Student: What is the target, and where does the binder sit?

Tutor: It is a putative nucleotidyltransferase from unclassified Methanophagales, possibly just one domain. The site spans helices, strands and loops, mixing aromatic and charged side chains. Every structure here is computed rather than measured, as is every gain, loss or lack of effect.

Student: The target sequence is: MNTEREVIAKLKSILEEIGVVYTNILLFGSRTGTDFEEESDWDFLIVVKGNLDLKEKRELWHKIYRRFHDYFPFVSVDIILKDEQSFEEEKNVANTISNEVYLEGIKV

The starting 67-residue minibinder is: MAADEIDAIGELLDDQAHRLSEAEIERLSREFASAVARLAREDPEEFPLQRSRFRRLSRFFRRALSQ

This is the structural model for those sequences.
Amino acid sequence: MNTEREVIAKLKSILEEIGVVYTNILLFGSRTGTDFEEESDWDFLIVVKGNLDLKEKRELWHKIYRRFHDYFPFVSVDIILKDEQSFEEEKNVANTISNEVYLEGIKV
Amino acid sequence: MAADEIDAIGELLDDQAHRLSEAEIERLSREFASAVARLAREDPEEFPLQRSRFRRLSRFFRRALSQ
């Protein structure tokens, strides 16, 4: 199975290849603990620079998702894109994904 | 396609869940459940690749709609 280091390195490589400029990638969900299984899900929130409308985010999300599965064809992944401004505004707002990831996520 | 509907719902929730009414969230919960069931039938190879996303959104719906 793939190590955390290998998956993170490939995700960063994919983002660079596509041309995504990001300030942070945060790992969240089951892999932030110590007792996760090797087949545990991968959950990433990517804080991107710039302002992306919904269409641009959807297109970027699909590029990242497809490329990820080109390298890891059987690995479940959840990818969330947030622009930097949205993340900063929402990280302290209850019931947002940014707040959840801000509280439990690990910067990678 | 079921995958497109799931993507649209996921995007909306990731961006704007805190701005949606309870009625809108309830409707999206039903649409999401229906789309996921259809994806499992229409594309069983894709279904497991989104397991993490499905678990996260299902947890969100349970929390948002429980009283």

The first candidate makes the binder changes E46D and R56Y, both in helix 3. What happens?

Tutor: Glu46 hydrogen-bonds to target Tyr65, while Arg56 lies against target Phe28 and Ile80 and forms a salt bridge with Asp78. Predicted affinity is far lower, with no reliable placement of the binder. Shortening one side chain or removing the other's charge could be responsible.

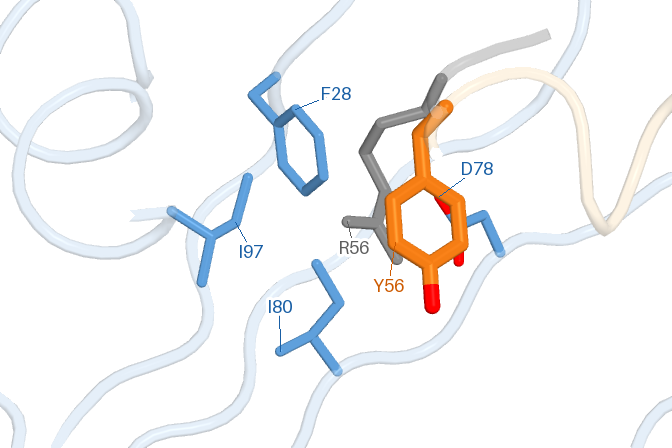
R56Y overlaid on the earlier pose, with the old side chain gray, the new one orange, and target Phe28, Asp78, Ile80 and Ile97 blue. Only one of the repeated predictions is pictured each time, with dashes for its possible hydrogen bonds; the discussion ignores those that don't recur across predictions.

Student: What about D14W, L49A and R56K?

Tutor: Asp14, in helix 1, touches target Ile80 and Lys82. Leu49, in helix 3, rests on target His69 and Phe74, and Arg56 pairs with target Asp78. The combination is predicted to be very damaging, and its bound arrangement is uncertain. Lysine keeps the charge, but its effect cannot be separated from added bulk at 14 or lost bulk at 49.

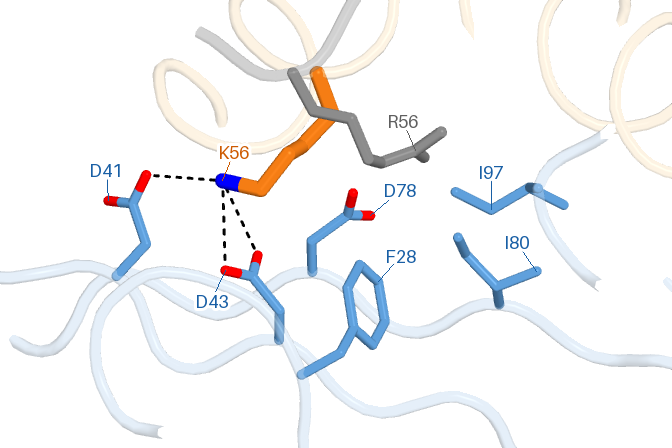
R56K among target Phe28, Asp78 and Ile80.

Student: And P48H?

Tutor: Pro48, in helix 3, only grazes target Ser76. The change is predicted to be advantageous and is carried forward. Histidine also just grazes Ser76, while binder Ala-sized neighbour Ser52 gains contact with target Val77. Removing proline may let the helix settle more comfortably.

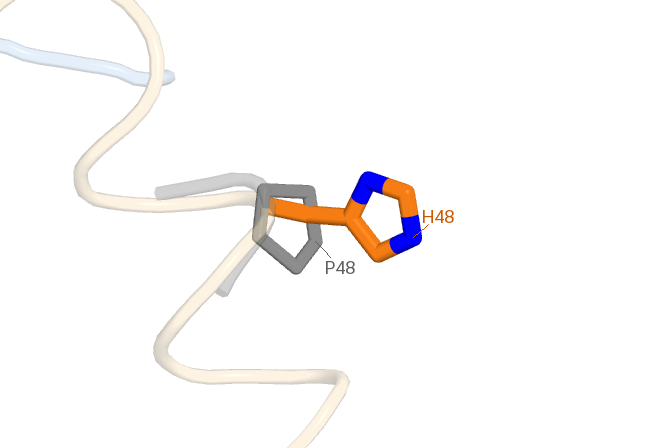
P48H, with no target residue near enough to draw.

Student: How do A17E and Q50R fare?

Tutor: Ala17, in helix 1, brushes target Asn95, and Gln50, in helix 3, leans on target Tyr65. Predicted affinity is much lower than for the best design so far. No dependable pose emerges, so contacts cannot tell us which new charge matters.

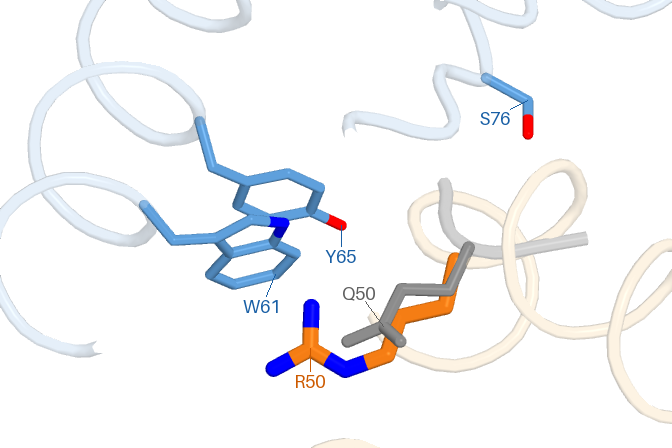
Q50R overlaid on the earlier pose, beside target Trp61, Tyr65 and Ser76.

Student: What does Q50E do alone?

Tutor: It turns the amide against target Tyr65 into an acid, which is predicted to be highly damaging. Glu50 scarcely reaches Tyr65, binder Glu46 loses that ring, and binder Leu49 loses its backbone hydrogen bond to target Val77. Repulsion between the two glutamates, a helical turn apart, may contribute.

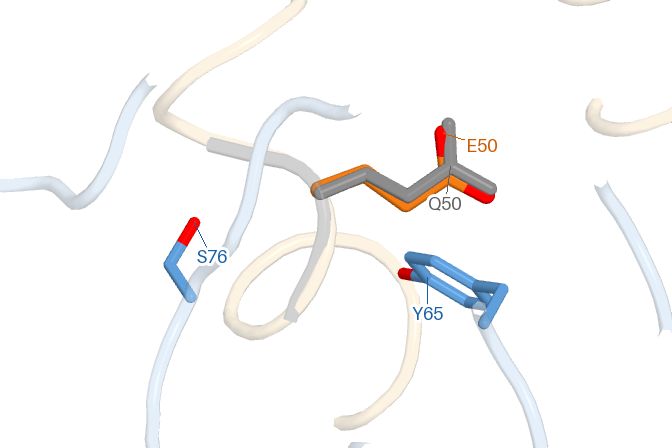
Q50E beside target Tyr65 and Ser76.

Student: Suppose we combine E46P, S52A and R55L in helix 3?

Tutor: Glu46 holds target Tyr65, Ser52 hydrogen-bonds to target Asp41 and Ser76, and Arg55 pairs with Asp41. This candidate has far lower predicted affinity. Pro46 makes no lasting contact, Ala52 stays packed, and Leu55 cannot form the salt bridge. Lost polar contacts or a proline-distorted helix are plausible causes.

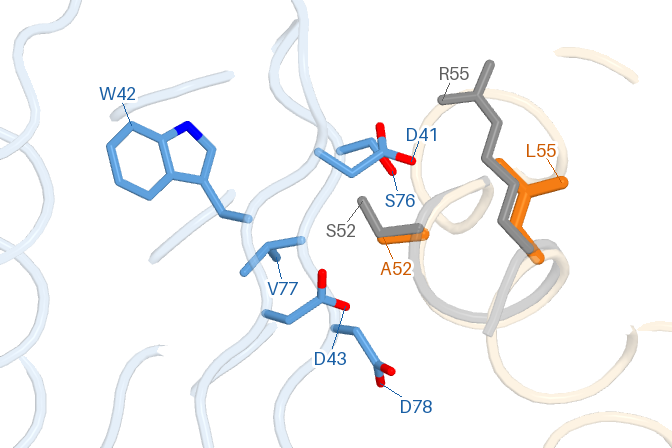
S52A and R55L near target Asp41, Ser76, Val77 and Asp78.

Student: And A17N with E46W?

Tutor: Ala17 skims target Asn95, and Glu46 bonds to target Tyr65. The pair is predicted to be damaging. Asn17 gains a hydrogen bond to the Asn95 backbone, and Trp46 lies against target Trp61 and Tyr65. Those gains perhaps fail to repay the lost Tyr65 hydrogen bond and binder Leu49's lost contact with target Phe74.

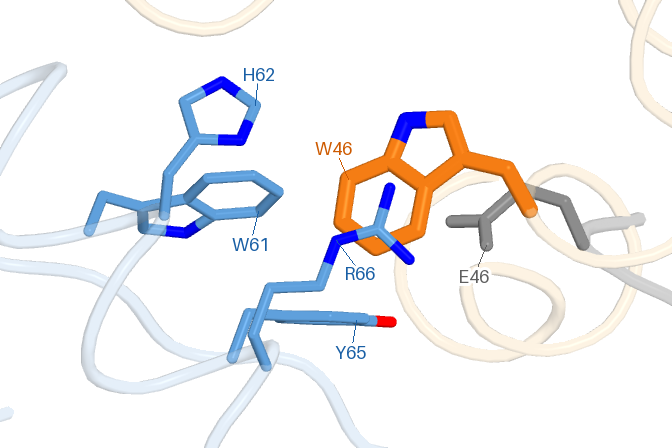
E46W with target Trp61, His62, Tyr65 and Arg66.

Student: What about H18W and Q50T?

Tutor: His18, in helix 1, sits against the target loop at Val93, Asn95 and Thr96, while Gln50 meets target Tyr65. Predicted affinity is much lower, and the binder has no convincing placement. Tryptophan might crowd the loop, or branched threonine might unsettle helix 3.

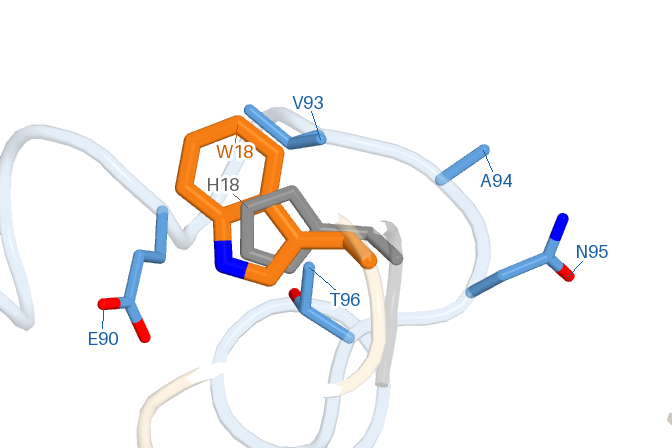
H18W beside target Val93, Asn95 and Thr96.

Student: How does D14N do?

Tutor: Asp14 makes a backbone hydrogen bond to target Lys82. The change is predicted to be tolerated, with affinity about unchanged, and is not kept. Asn14 retains that bond and touches target Ile80, while binder Glu11 loses its salt bridge to target Arg58. The charge at 14 seems dispensable.

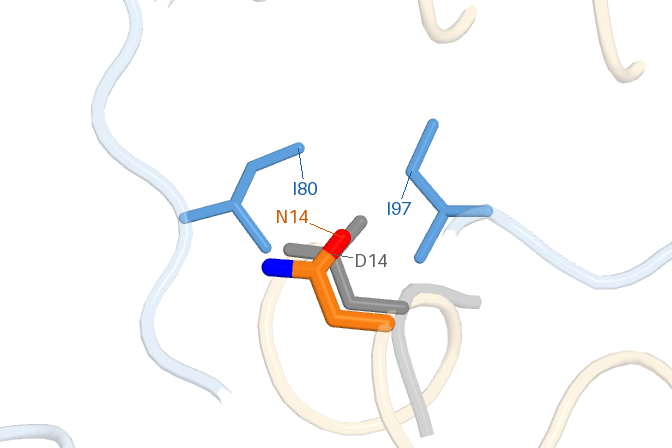
D14N near target Ile80 and Ile97.

Student: And Q50I?

Tutor: This replaces the glutamine on target Tyr65 with a branched hydrophobe. Predicted affinity is far lower. Ile50 still touches Tyr65, so that contact is apparently insufficient. Binder Ser52 switches hydrogen-bond partners and binder Asp15 loses its salt bridge to target Lys82, suggesting a shifted fit, though the cause is unclear.

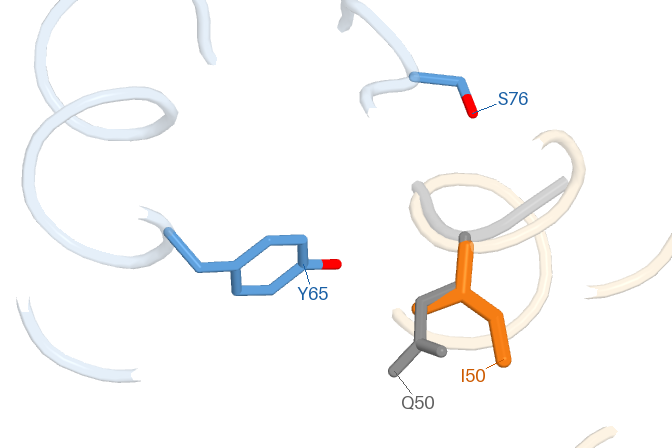
Q50I beside target Tyr65 and Ser76.

Student: What if D14N comes with S52A?

Tutor: Asp14 bonds to target Lys82, and Ser52 nestles among target Asp41, Ser76, Val77 and Asp78. Predicted affinity is higher, and both changes are kept. Ala52 fits against all four without the hydroxyl's hydrogen bonds, Asn14 touches target Ile80, and binder Arg53 gains contact with target Trp61. Since D14N alone is neutral, S52A probably supplies the gain, at least alongside Asn14. Alanine favors helices and avoids burying a hydroxyl.

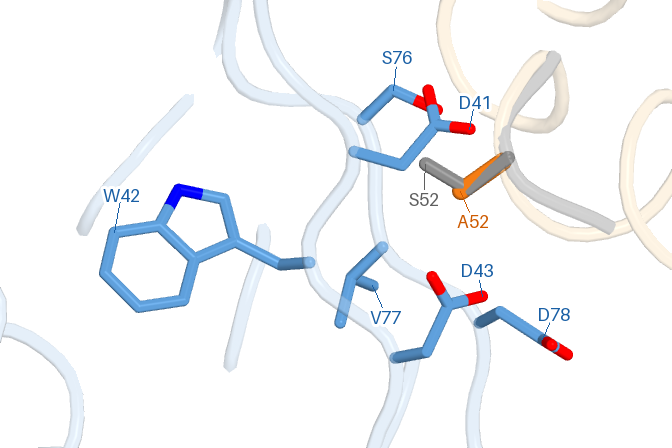
S52A among target Asp41, Ser76, Val77 and Asp78.

Student: How about E11K, L49K and R56Q?

Tutor: Glu11, in helix 1, pairs with target Arg58, Leu49 rests on target His69 and Phe74, and Arg56 pairs with target Asp78. Together the changes are predicted to be severely damaging, leaving no trustworthy pose. Removing two salt bridges and putting lysine near Arg58 could explain it.

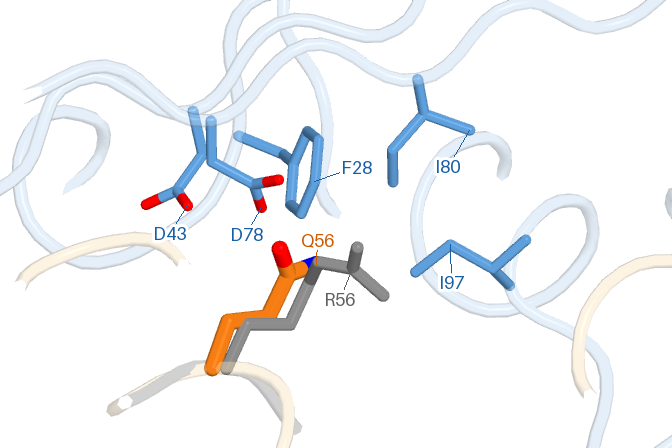
R56Q overlaid on the earlier pose, near target Phe28, Asp78 and Ile80.

Student: And D7Q, E45L and L49R?

Tutor: Asp7, in helix 1, hydrogen-bonds to target His62. In helix 3, Glu45 has no stable partner and Leu49 touches target His69 and Phe74. This candidate is predicted to be advantageous and becomes the best design so far. Gln7 meets target Trp61, Leu45 covers Phe74, and Arg49 keeps His69 while bonding to the backbone of target Pro73. Binder His48 also engages Phe74, although binder Gln50 leaves target Tyr65. Fuller coverage of the Phe74 loop may help, but no single change can take the credit.

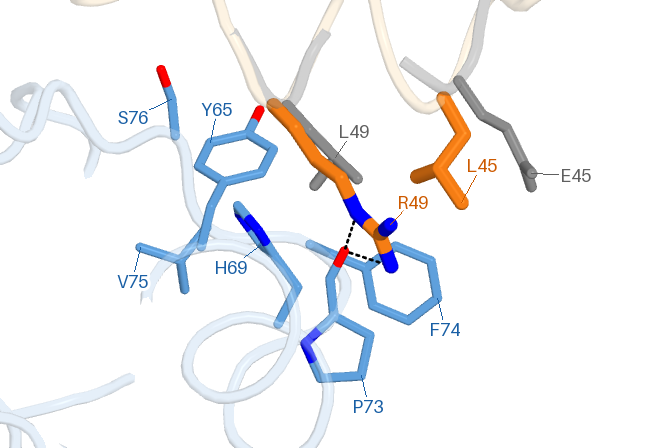
L49R and E45L near target His69, Pro73 and Phe74.

Student: What does R53D do?

Tutor: Arg53, in helix 3, lies against target Trp61 and Asp78. Reversing its charge gives much lower predicted affinity. Asp53 sits close to Asp78, and the two acids probably repel.

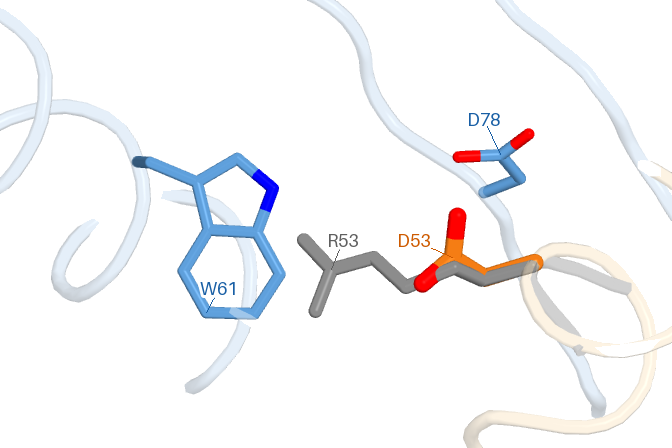
R53D beside target Trp61 and Asp78.

Student: And H18Y?

Tutor: His18 now touches target Asn95 and Thr96. The change is predicted to be damaging. Tyrosine touches the same residues, so the contacts do not explain the loss.

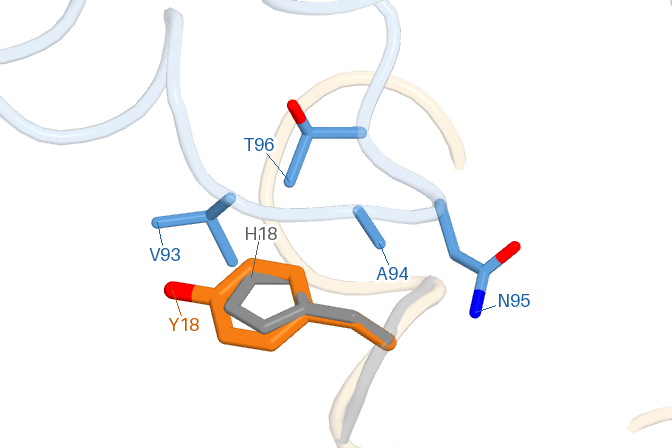
H18Y beside target Val93, Ala94, Asn95 and Thr96.

Student: What about G10A?

Tutor: Gly10, in helix 1, has no persistent contact with the target. Predicted affinity is higher, and the change is kept. Alanine makes no lasting contact either, but binder Arg55 gains packing against target Asp41, and binder Arg59 pairs with target Glu100. A steadier helix is a likely explanation.

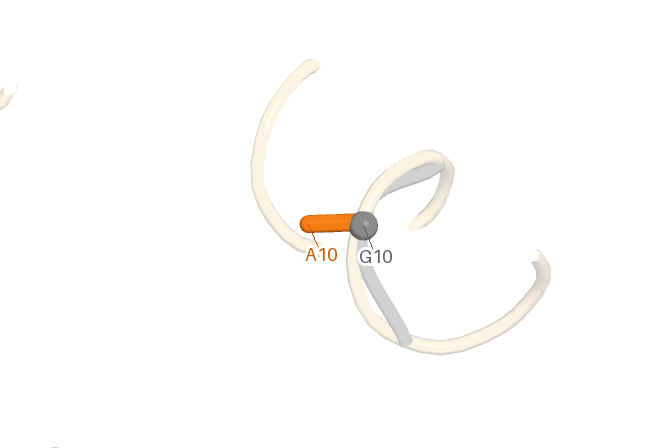
G10A, with no target residue near enough to draw.

Student: Which design is best overall?

Tutor: The one carrying D7Q, G10A, D14N, E45L, P48H, L49R and S52A, whose predicted affinity is far higher than the starting design's and whose interface is modelled with confidence.

Its sequence is: MAADEIQAIAELLNDQAHRLSEAEIERLSREFASAVARLAREDPLEFHRQRARFRRLSRFFRRALSQ

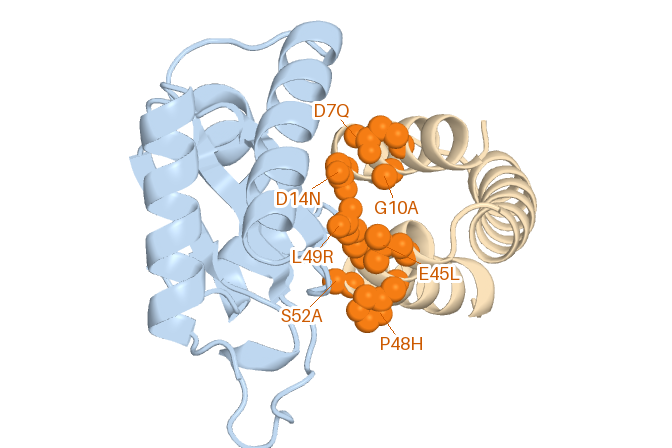
The final complex, with the target pale blue, the binder pale orange and the changed side chains as orange spheres.

Student: So what does this target want from a binder?

Tutor: The predictions favor a helix 3 rich in arginine, with positions 51, 53, 55, 56 and 59 facing target Asp41, Asp78 and Glu100, and a small alanine at 52. They favor covering the target's Phe74 loop with Leu45, His48 and Arg49 as a group, while keeping backbone hydrogen bonds to target Ser76 and Val77. Near target Tyr65, the preferred binder residues remain Glu46 and Gln50.

In helix 1, they favor acids at 11 and 15 facing target Arg58, Lys57 and Lys82, histidine at 18, and alanine over glycine at 10. They argue against an acid at 50 or 53, isoleucine at 50 and a larger ring at 18. Replacing Glu46 or Arg56 also looks risky, although those changes appear only in combinations.